The target is the 50S ribosomal protein L30 from Gemmatimonadota, a component of the large subunit of the bacterial ribosome. The site combines a helical stretch, the strand that follows it and neighbouring loops, with hydrophobic side chains set among arginines and histidines.

Target sequence: MARVRITQTRSTSGHAGVMRRTLLALGLRGREQTVEHEDTPQLRGMLHRVAHLVEVRAANGASPGTREGTGRSARQGSGGE

Starting antibody Fv: VH: QVQLKQSDAELVKPGASVKISCKASGYVFTFFRIHWVKQKPEQGLDWIGYIITYIGLTKYNEKFKDKVTLTADKSSSTASMHLNSLTSEDSAVYFCKRDSVDDWYWGQGTTLTVSS VL: DILMTQSHKFMSTSVGDRVSITCKASQDVEDYLAWYQQKPGRSPKVLIYSASSRHTGVPDRFTGSGSGTDFTLTISNVQSEDLTDYFCQQYNSQHSTFGVGTKLELK

Binder residues are marked HC (heavy chain) or LC (light chain), and unmarked residues belong to the target. Numbering is sequential along each chain rather than by an antibody scheme. Every structure here, and every gain, loss or neutral effect, is a computational estimate and not a measurement.

Round 1 makes LC Y32D in CDR-L1, where the tyrosine rests against target Arg10. The substitution is predicted to weaken binding relative to the starting design. No reliable pose emerges, so the new contacts are unknown. An aspartate can pair with arginine, but it is probably too short to replace the broad surface of the ring.

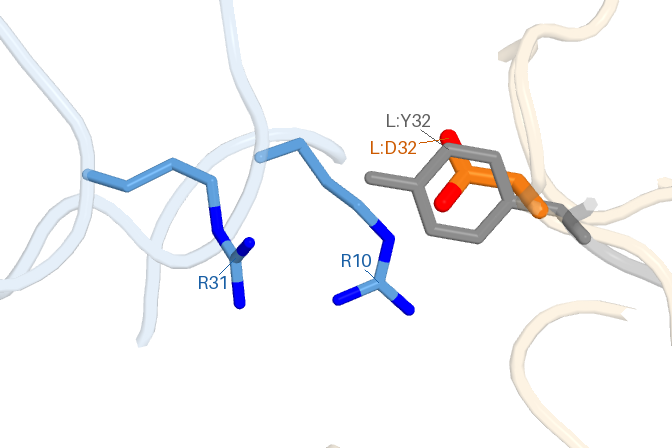
LC Y32D near target Arg10 and Arg31, with the old side chain in gray, the new one in orange and target residues in blue. Only one of the repeated predictions is pictured each time, with dashes for its possible hydrogen bonds; the text counts only contacts that most of the models share.

Round 2 tries HC I55V + LC Y91W. HC Ile55 touches Val56 and hydrogen bonds through its backbone to Arg44, while the backbone of LC Tyr91 bonds to Arg10. The pair is expected to hurt badly, and the complex cannot be modelled with confidence. One side chain shrinks and the other grows, and this round alone cannot separate their effects.

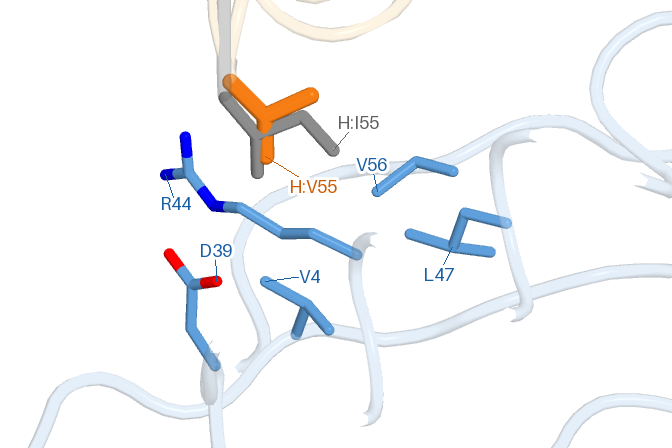
HC I55V with target Val4, Asp39, Arg44, Leu47 and Val56.

Round 3 is HC R33Q + HC S100T. HC Arg33, in CDR-H1, hydrogen bonds to the backbones of Ala51 and Val54 and holds Glu55 through both a salt bridge and a backbone hydrogen bond. HC Ser100, in CDR-H3, has no consistent target contact. Binding is predicted to weaken sharply, with no dependable pose. Glutamine lacks the charge and reach of arginine, a plausible cause, although the threonine may contribute.

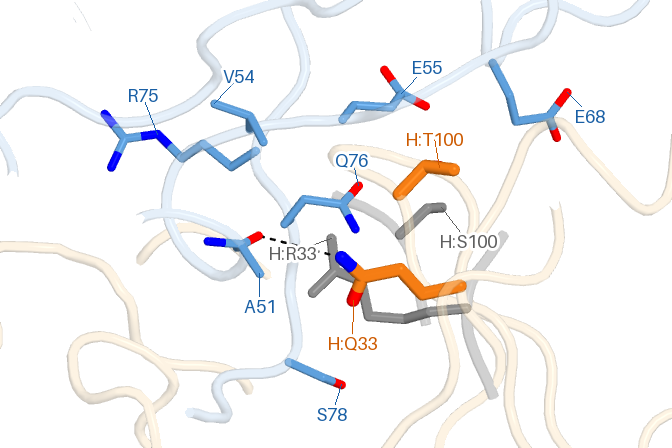
HC R33Q + HC S100T, with target residues including Ala51, Val54 and Glu55.

Round 4 combines HC F31M + HC R33Q. HC Phe31 lies against Arg57 and Glu68 and makes a backbone hydrogen bond to Arg57, and HC Arg33 has the network just described. This is predicted to be strongly deleterious, again without a trustworthy pose. Suspicion falls on the arginine loss shared with round 3, though neither round isolates it.

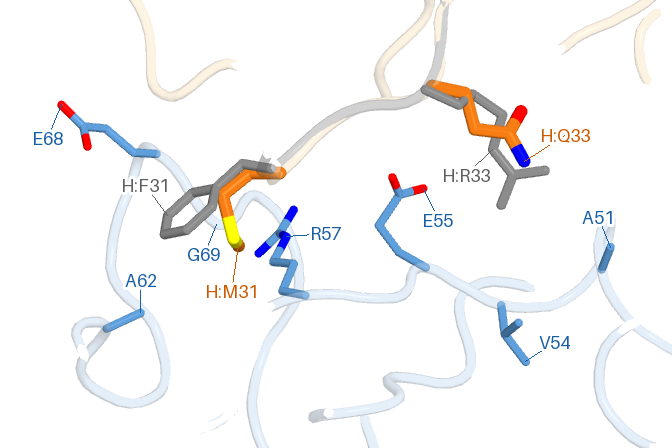
HC F31M + HC R33Q laid onto the earlier design's pose, near target Ala51, Val54, Glu55, Arg57 and Glu68.

In round 5, HC S100G removes the side chain of the serine that makes no steady contact. It is expected to hurt, and the starting design remains the current lead. The binder's placement becomes uncertain, so contacts offer no explanation. Glycine may make CDR-H3 too flexible.

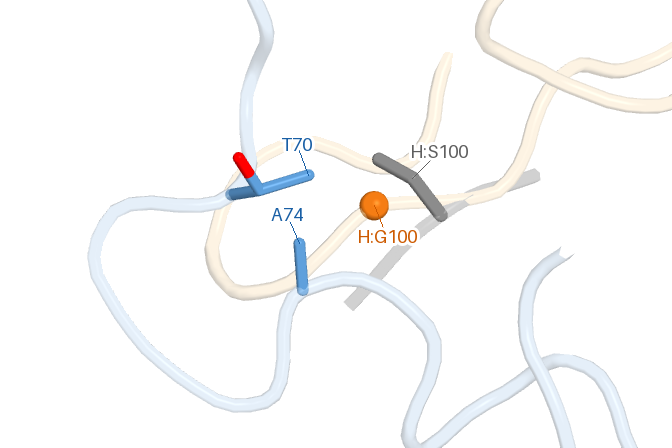
HC S100G with target Thr70 and Ala74.

Round 6 makes HC T53V at a CDR-H2 position that also lacks a stable target contact. This is predicted to strengthen binding, and the variant becomes the current lead. The valine does not engage the target either. Exchanging a hydroxyl for a methyl preserves the branched shape and may help settle the loop, whose flanking residues HC Ile52 and HC Tyr54 do touch the target.

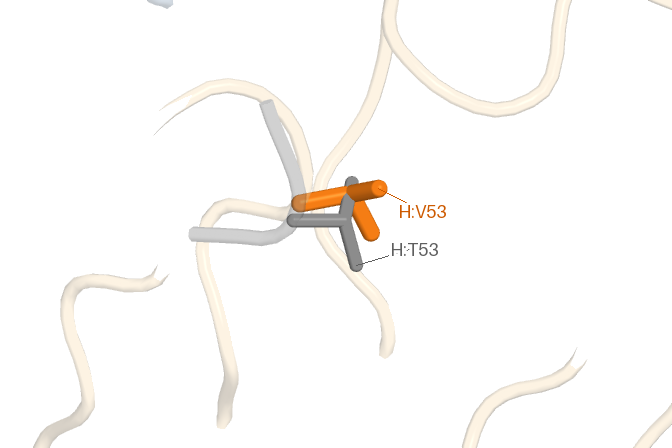
HC T53V, with no target residue close enough to be drawn.

Round 7 tests HC D102S + LC Y91A on that lead. HC Asp102 has no regular partner on the target, and LC Tyr91 bonds to Arg10 through its backbone. The pair is predicted to be deleterious. LC Ala91 keeps that bond, but the pose moves: LC Asn92 trades Arg10 for His15, HC Leu57 trades His48 for Arg44, and HC Tyr50 loses a hydrogen bond to the His52 backbone. Either original side chain might help position the loops.

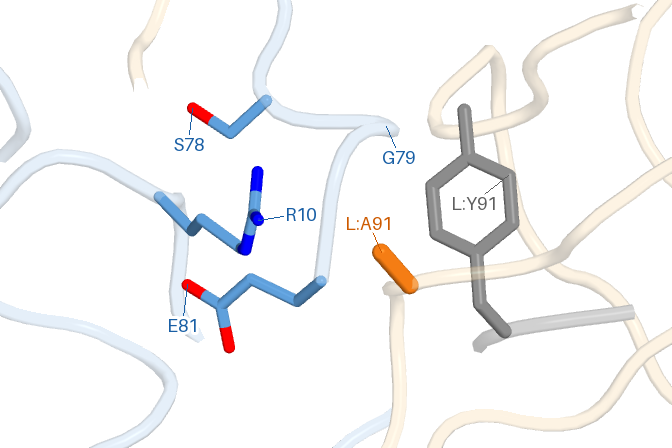
LC Y91A with target Arg10, Ser78, Gly79 and Glu81.

Round 8 is LC Q94A in CDR-L3, where the glutamine leans on His52. It is predicted to weaken binding. Alanine still reaches His52 in a shifted pose, so no lost contact explains the result. A longer or more polar side chain may suit the histidine better.

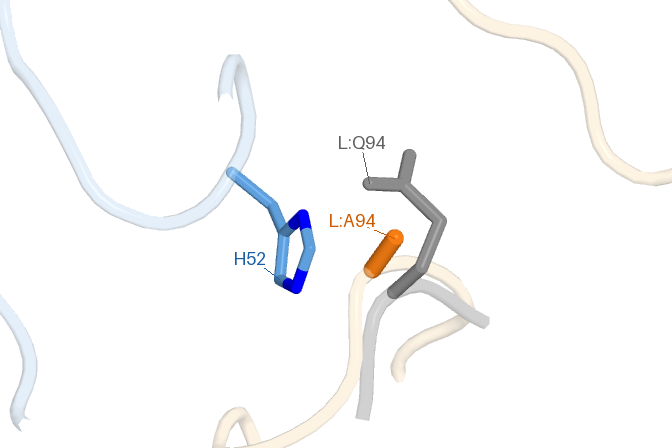
LC Q94A beside target His52.

Round 9 takes HC I55V alone, at the isoleucine that contacts Val56 and Arg44. It is predicted to be neutral and is not carried forward. Valine keeps both contacts and adds packing against Arg44, while HC Ile52 picks up Ala51 as the pose adjusts. This tolerance suggests that LC Y91W was the main problem in round 2, though the background now includes HC T53V.

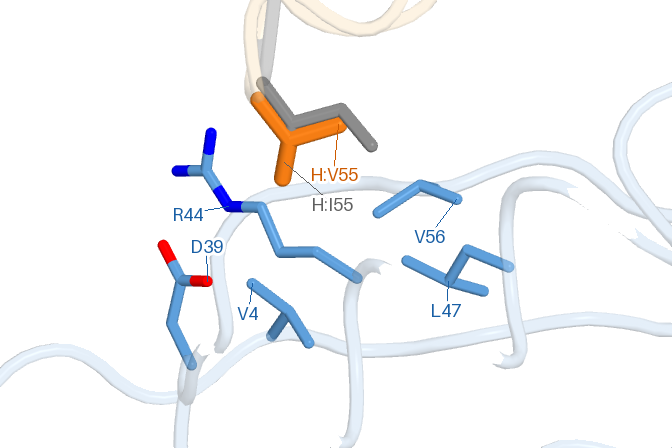
HC I55V among target Val4, Asp39, Arg44, Leu47 and Val56.

Round 10 makes HC S100I, again at the serine with no lasting target contact. This is expected to hurt a great deal. The pose changes, and isoleucine finds no steady partner. Since both glycine and isoleucine fare worse, the loop may depend on a small polar side chain for its shape.

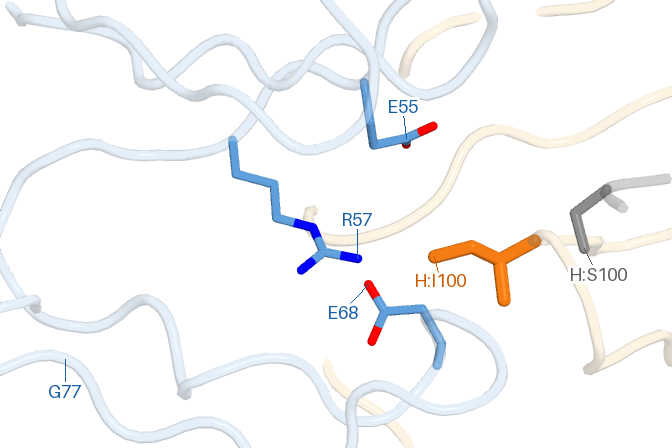
HC S100I with target Glu55, Arg57, Glu68 and Gly77.

Round 11 tries LC Q94E, turning the glutamine beside His52 into an acid of similar size. The substitution is predicted to be beneficial and joins HC T53V in the current lead. Glutamate stays against His52, and in the adjusted pose the backbones of LC Asn92 and LC Ser93 gain hydrogen bonds to that histidine. Taken with the alanine result, this suggests that length matters here and that negative charge suits this basic neighbourhood.

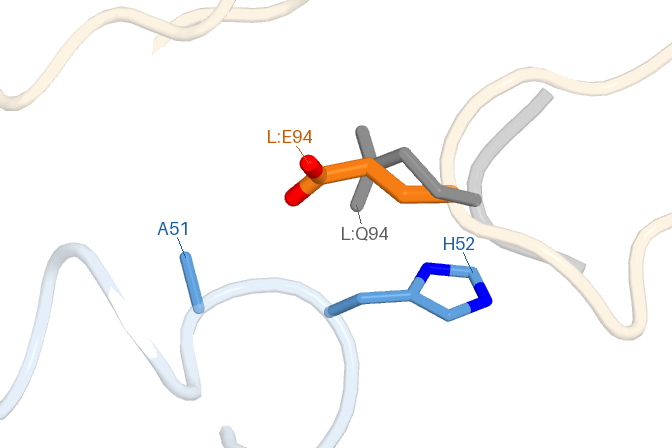
LC Q94E with target Ala51 and His52.

Round 12 introduces HC I55E + LC N92E. HC Ile55 still contacts Val56 and Arg44, and the LC Asn92 backbone bonds to Arg10 and His52. Binding is predicted to weaken greatly, and no convincing pose is found. Burying a carboxylate near Leu47 and Val56 could be costly even with an arginine nearby, but the light chain change may share the blame.

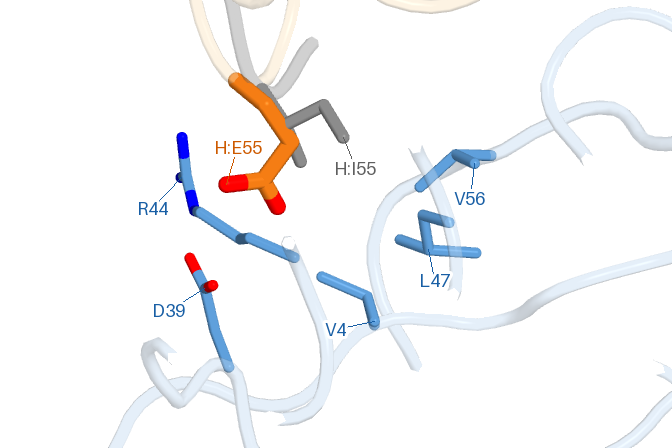
HC I55E laid onto the earlier design's pose, with target Val4, Asp39, Arg44, Leu47 and Val56.

Round 13 is LC Y91R + LC S93G. Both original residues make backbone hydrogen bonds to His52, and LC Tyr91 makes another to Arg10. The combination is predicted to be highly deleterious. LC Arg91 keeps the Arg10 bond and forms a salt bridge with Glu81, at the target's C terminus. However, the pose shifts, LC Gly93 only grazes His52, LC Asn92 loses its bond to His52, and HC Lys59 leaves Ala51. A salt bridge to a probably flexible tail seems poor compensation for a looser hold on the helix.

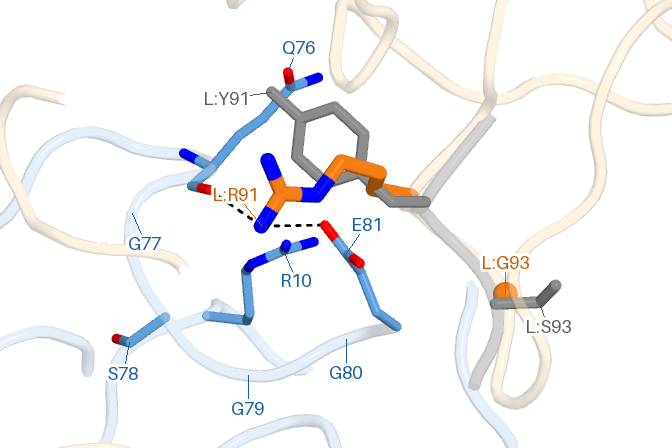
LC Y91R + LC S93G, with the old binder laid onto the new pose, near target Arg10 and Gln76 through Glu81.

Round 14 makes HC I52W + HC G56D in CDR-H2. HC Ile52 sits against Val56, and HC Gly56 has no persistent contact. The pair is expected to help, and both substitutions enter the current lead. The tryptophan spans Ala51 and Val56, while the aspartate just brushes His48. In the new pose HC Phe31 gains packing with Val4, Val56 and Ala58 but loses its backbone bond to Arg57. HC Tyr50 leaves Ala51, and the salt bridge from HC Arg33 to Glu55 disappears. Broader hydrophobic coverage plausibly outweighs those losses, although neither substitution can be credited alone.

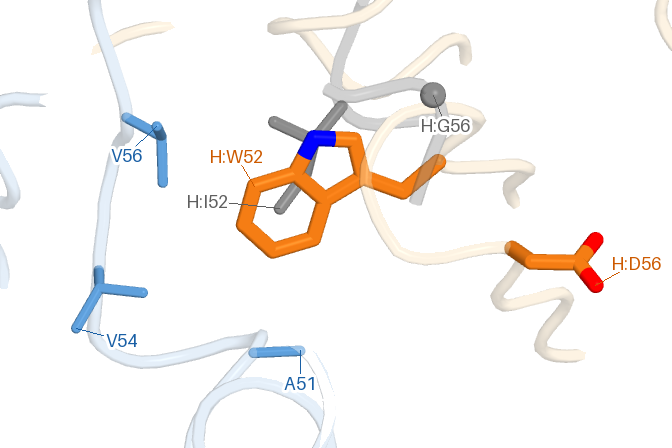
HC I52W + HC G56D with target Ala51, Val54 and Val56.

Round 15 pairs HC I55V + LC S96W. By now HC Ile55 lies along Arg44, Leu47 and His48, with a backbone hydrogen bond to His48, while LC Ser96 has no steady target contact. This is predicted to strengthen binding, and both changes are kept. Valine retains the packing without the hydrogen bond, and the tryptophan makes no consistent contact. As the pose moves, HC Asp102 gains a salt bridge to Arg57, although it and HC Asp99 also approach the like-charged Glu55. The valine was neutral in round 9, so the tryptophan may be helping indirectly, or valine may simply fit the remodelled CDR-H2 better.

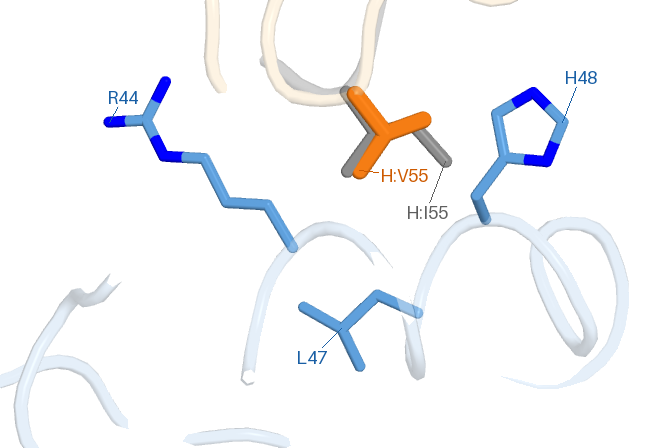
HC I55V, with the old binder laid onto the new pose, beside target Arg44, Leu47 and His48.

Round 16 tests HC L57E + HC Y105Q. HC Leu57 rests on His48, and HC Tyr105 has no stable contact with the target. The pair is expected to hurt severely and is dropped. Glutamate still touches His48, but the pose shifts and HC Trp52 loses Val54. A charge at the edge of the hydrophobic patch could be responsible, as could the loss of aromatic support at the base of CDR-H3.

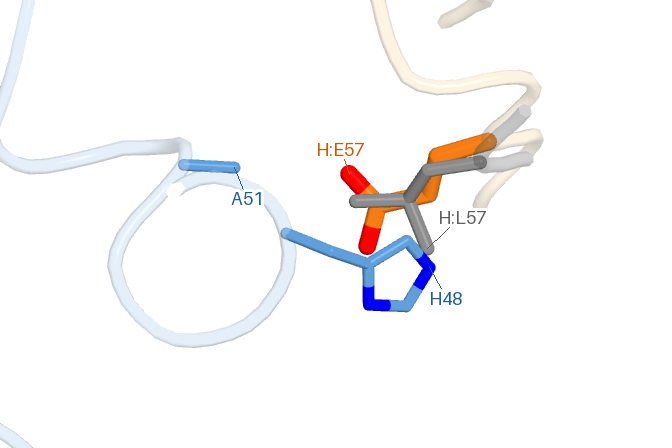
HC L57E with target His48 and Ala51.

The best design overall is the lead from round 15, carrying HC I52W + HC T53V + HC I55V + HC G56D + LC Q94E + LC S96W. It is predicted to bind far better than the starting design, and its interface is modelled with confidence.

Final sequence: VH: QVQLKQSDAELVKPGASVKISCKASGYVFTFFRIHWVKQKPEQGLDWIGYIWVYVDLTKYNEKFKDKVTLTADKSSSTASMHLNSLTSEDSAVYFCKRDSVDDWYWGQGTTLTVSS VL: DILMTQSHKFMSTSVGDRVSITCKASQDVEDYLAWYQQKPGRSPKVLIYSASSRHTGVPDRFTGSGSGTDFTLTISNVQSEDLTDYFCQQYNSEHWTFGVGTKLELK

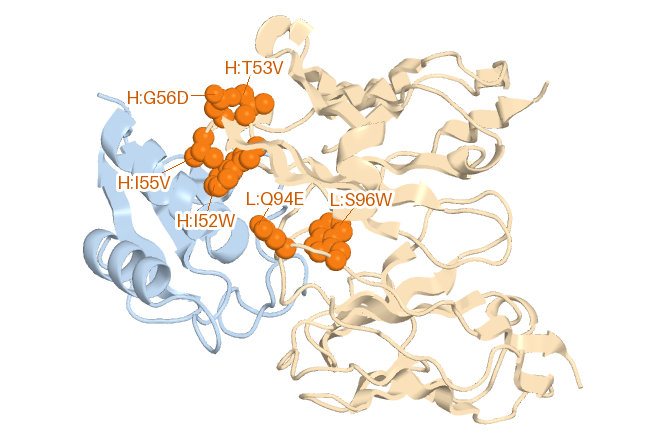
The whole final complex, with the target in pale blue, the binder in pale orange and side chains that differ from the start as orange spheres.

The predictions favor an aromatic and aliphatic heavy chain surface over the target's helix and strand. HC Trp52 covers Ala51, Val54 and Val56, and HC Phe31 covers Val56, Arg57 and Ala58. HC Tyr54 packs against Arg44, Leu47 and Val56 while hydrogen bonding to Asp39. HC Val55 and HC Leu57 supply aliphatic contacts around His48. Beside this patch, the models favor keeping HC Arg33, whose hydrogen bonds to the Ala51 and Val54 backbones persist after its salt bridge is gone.

On the light chain, they favor glutamate at LC 94 against His52, tyrosine at LC 32 against Arg10 and Arg31, and the original tyrosine at LC 91, whose backbone bonds to Arg10. LC Glu30 and LC Asp31 add polar contacts to Ser11 and Arg31, respectively. Positions without steady contacts matter too, with valine preferred at HC 53 and serine at HC 100.

The predictions argue against adding acids simply because the target is basic. Aspartate at LC 32 is expected to hurt, as are the pairs that place glutamate at HC 55, HC 57 or LC 92. They also disfavor trimming LC 94 to alanine, putting glycine or a bulky residue at HC 100, and every tested combination that replaces HC Arg33 or LC Tyr91.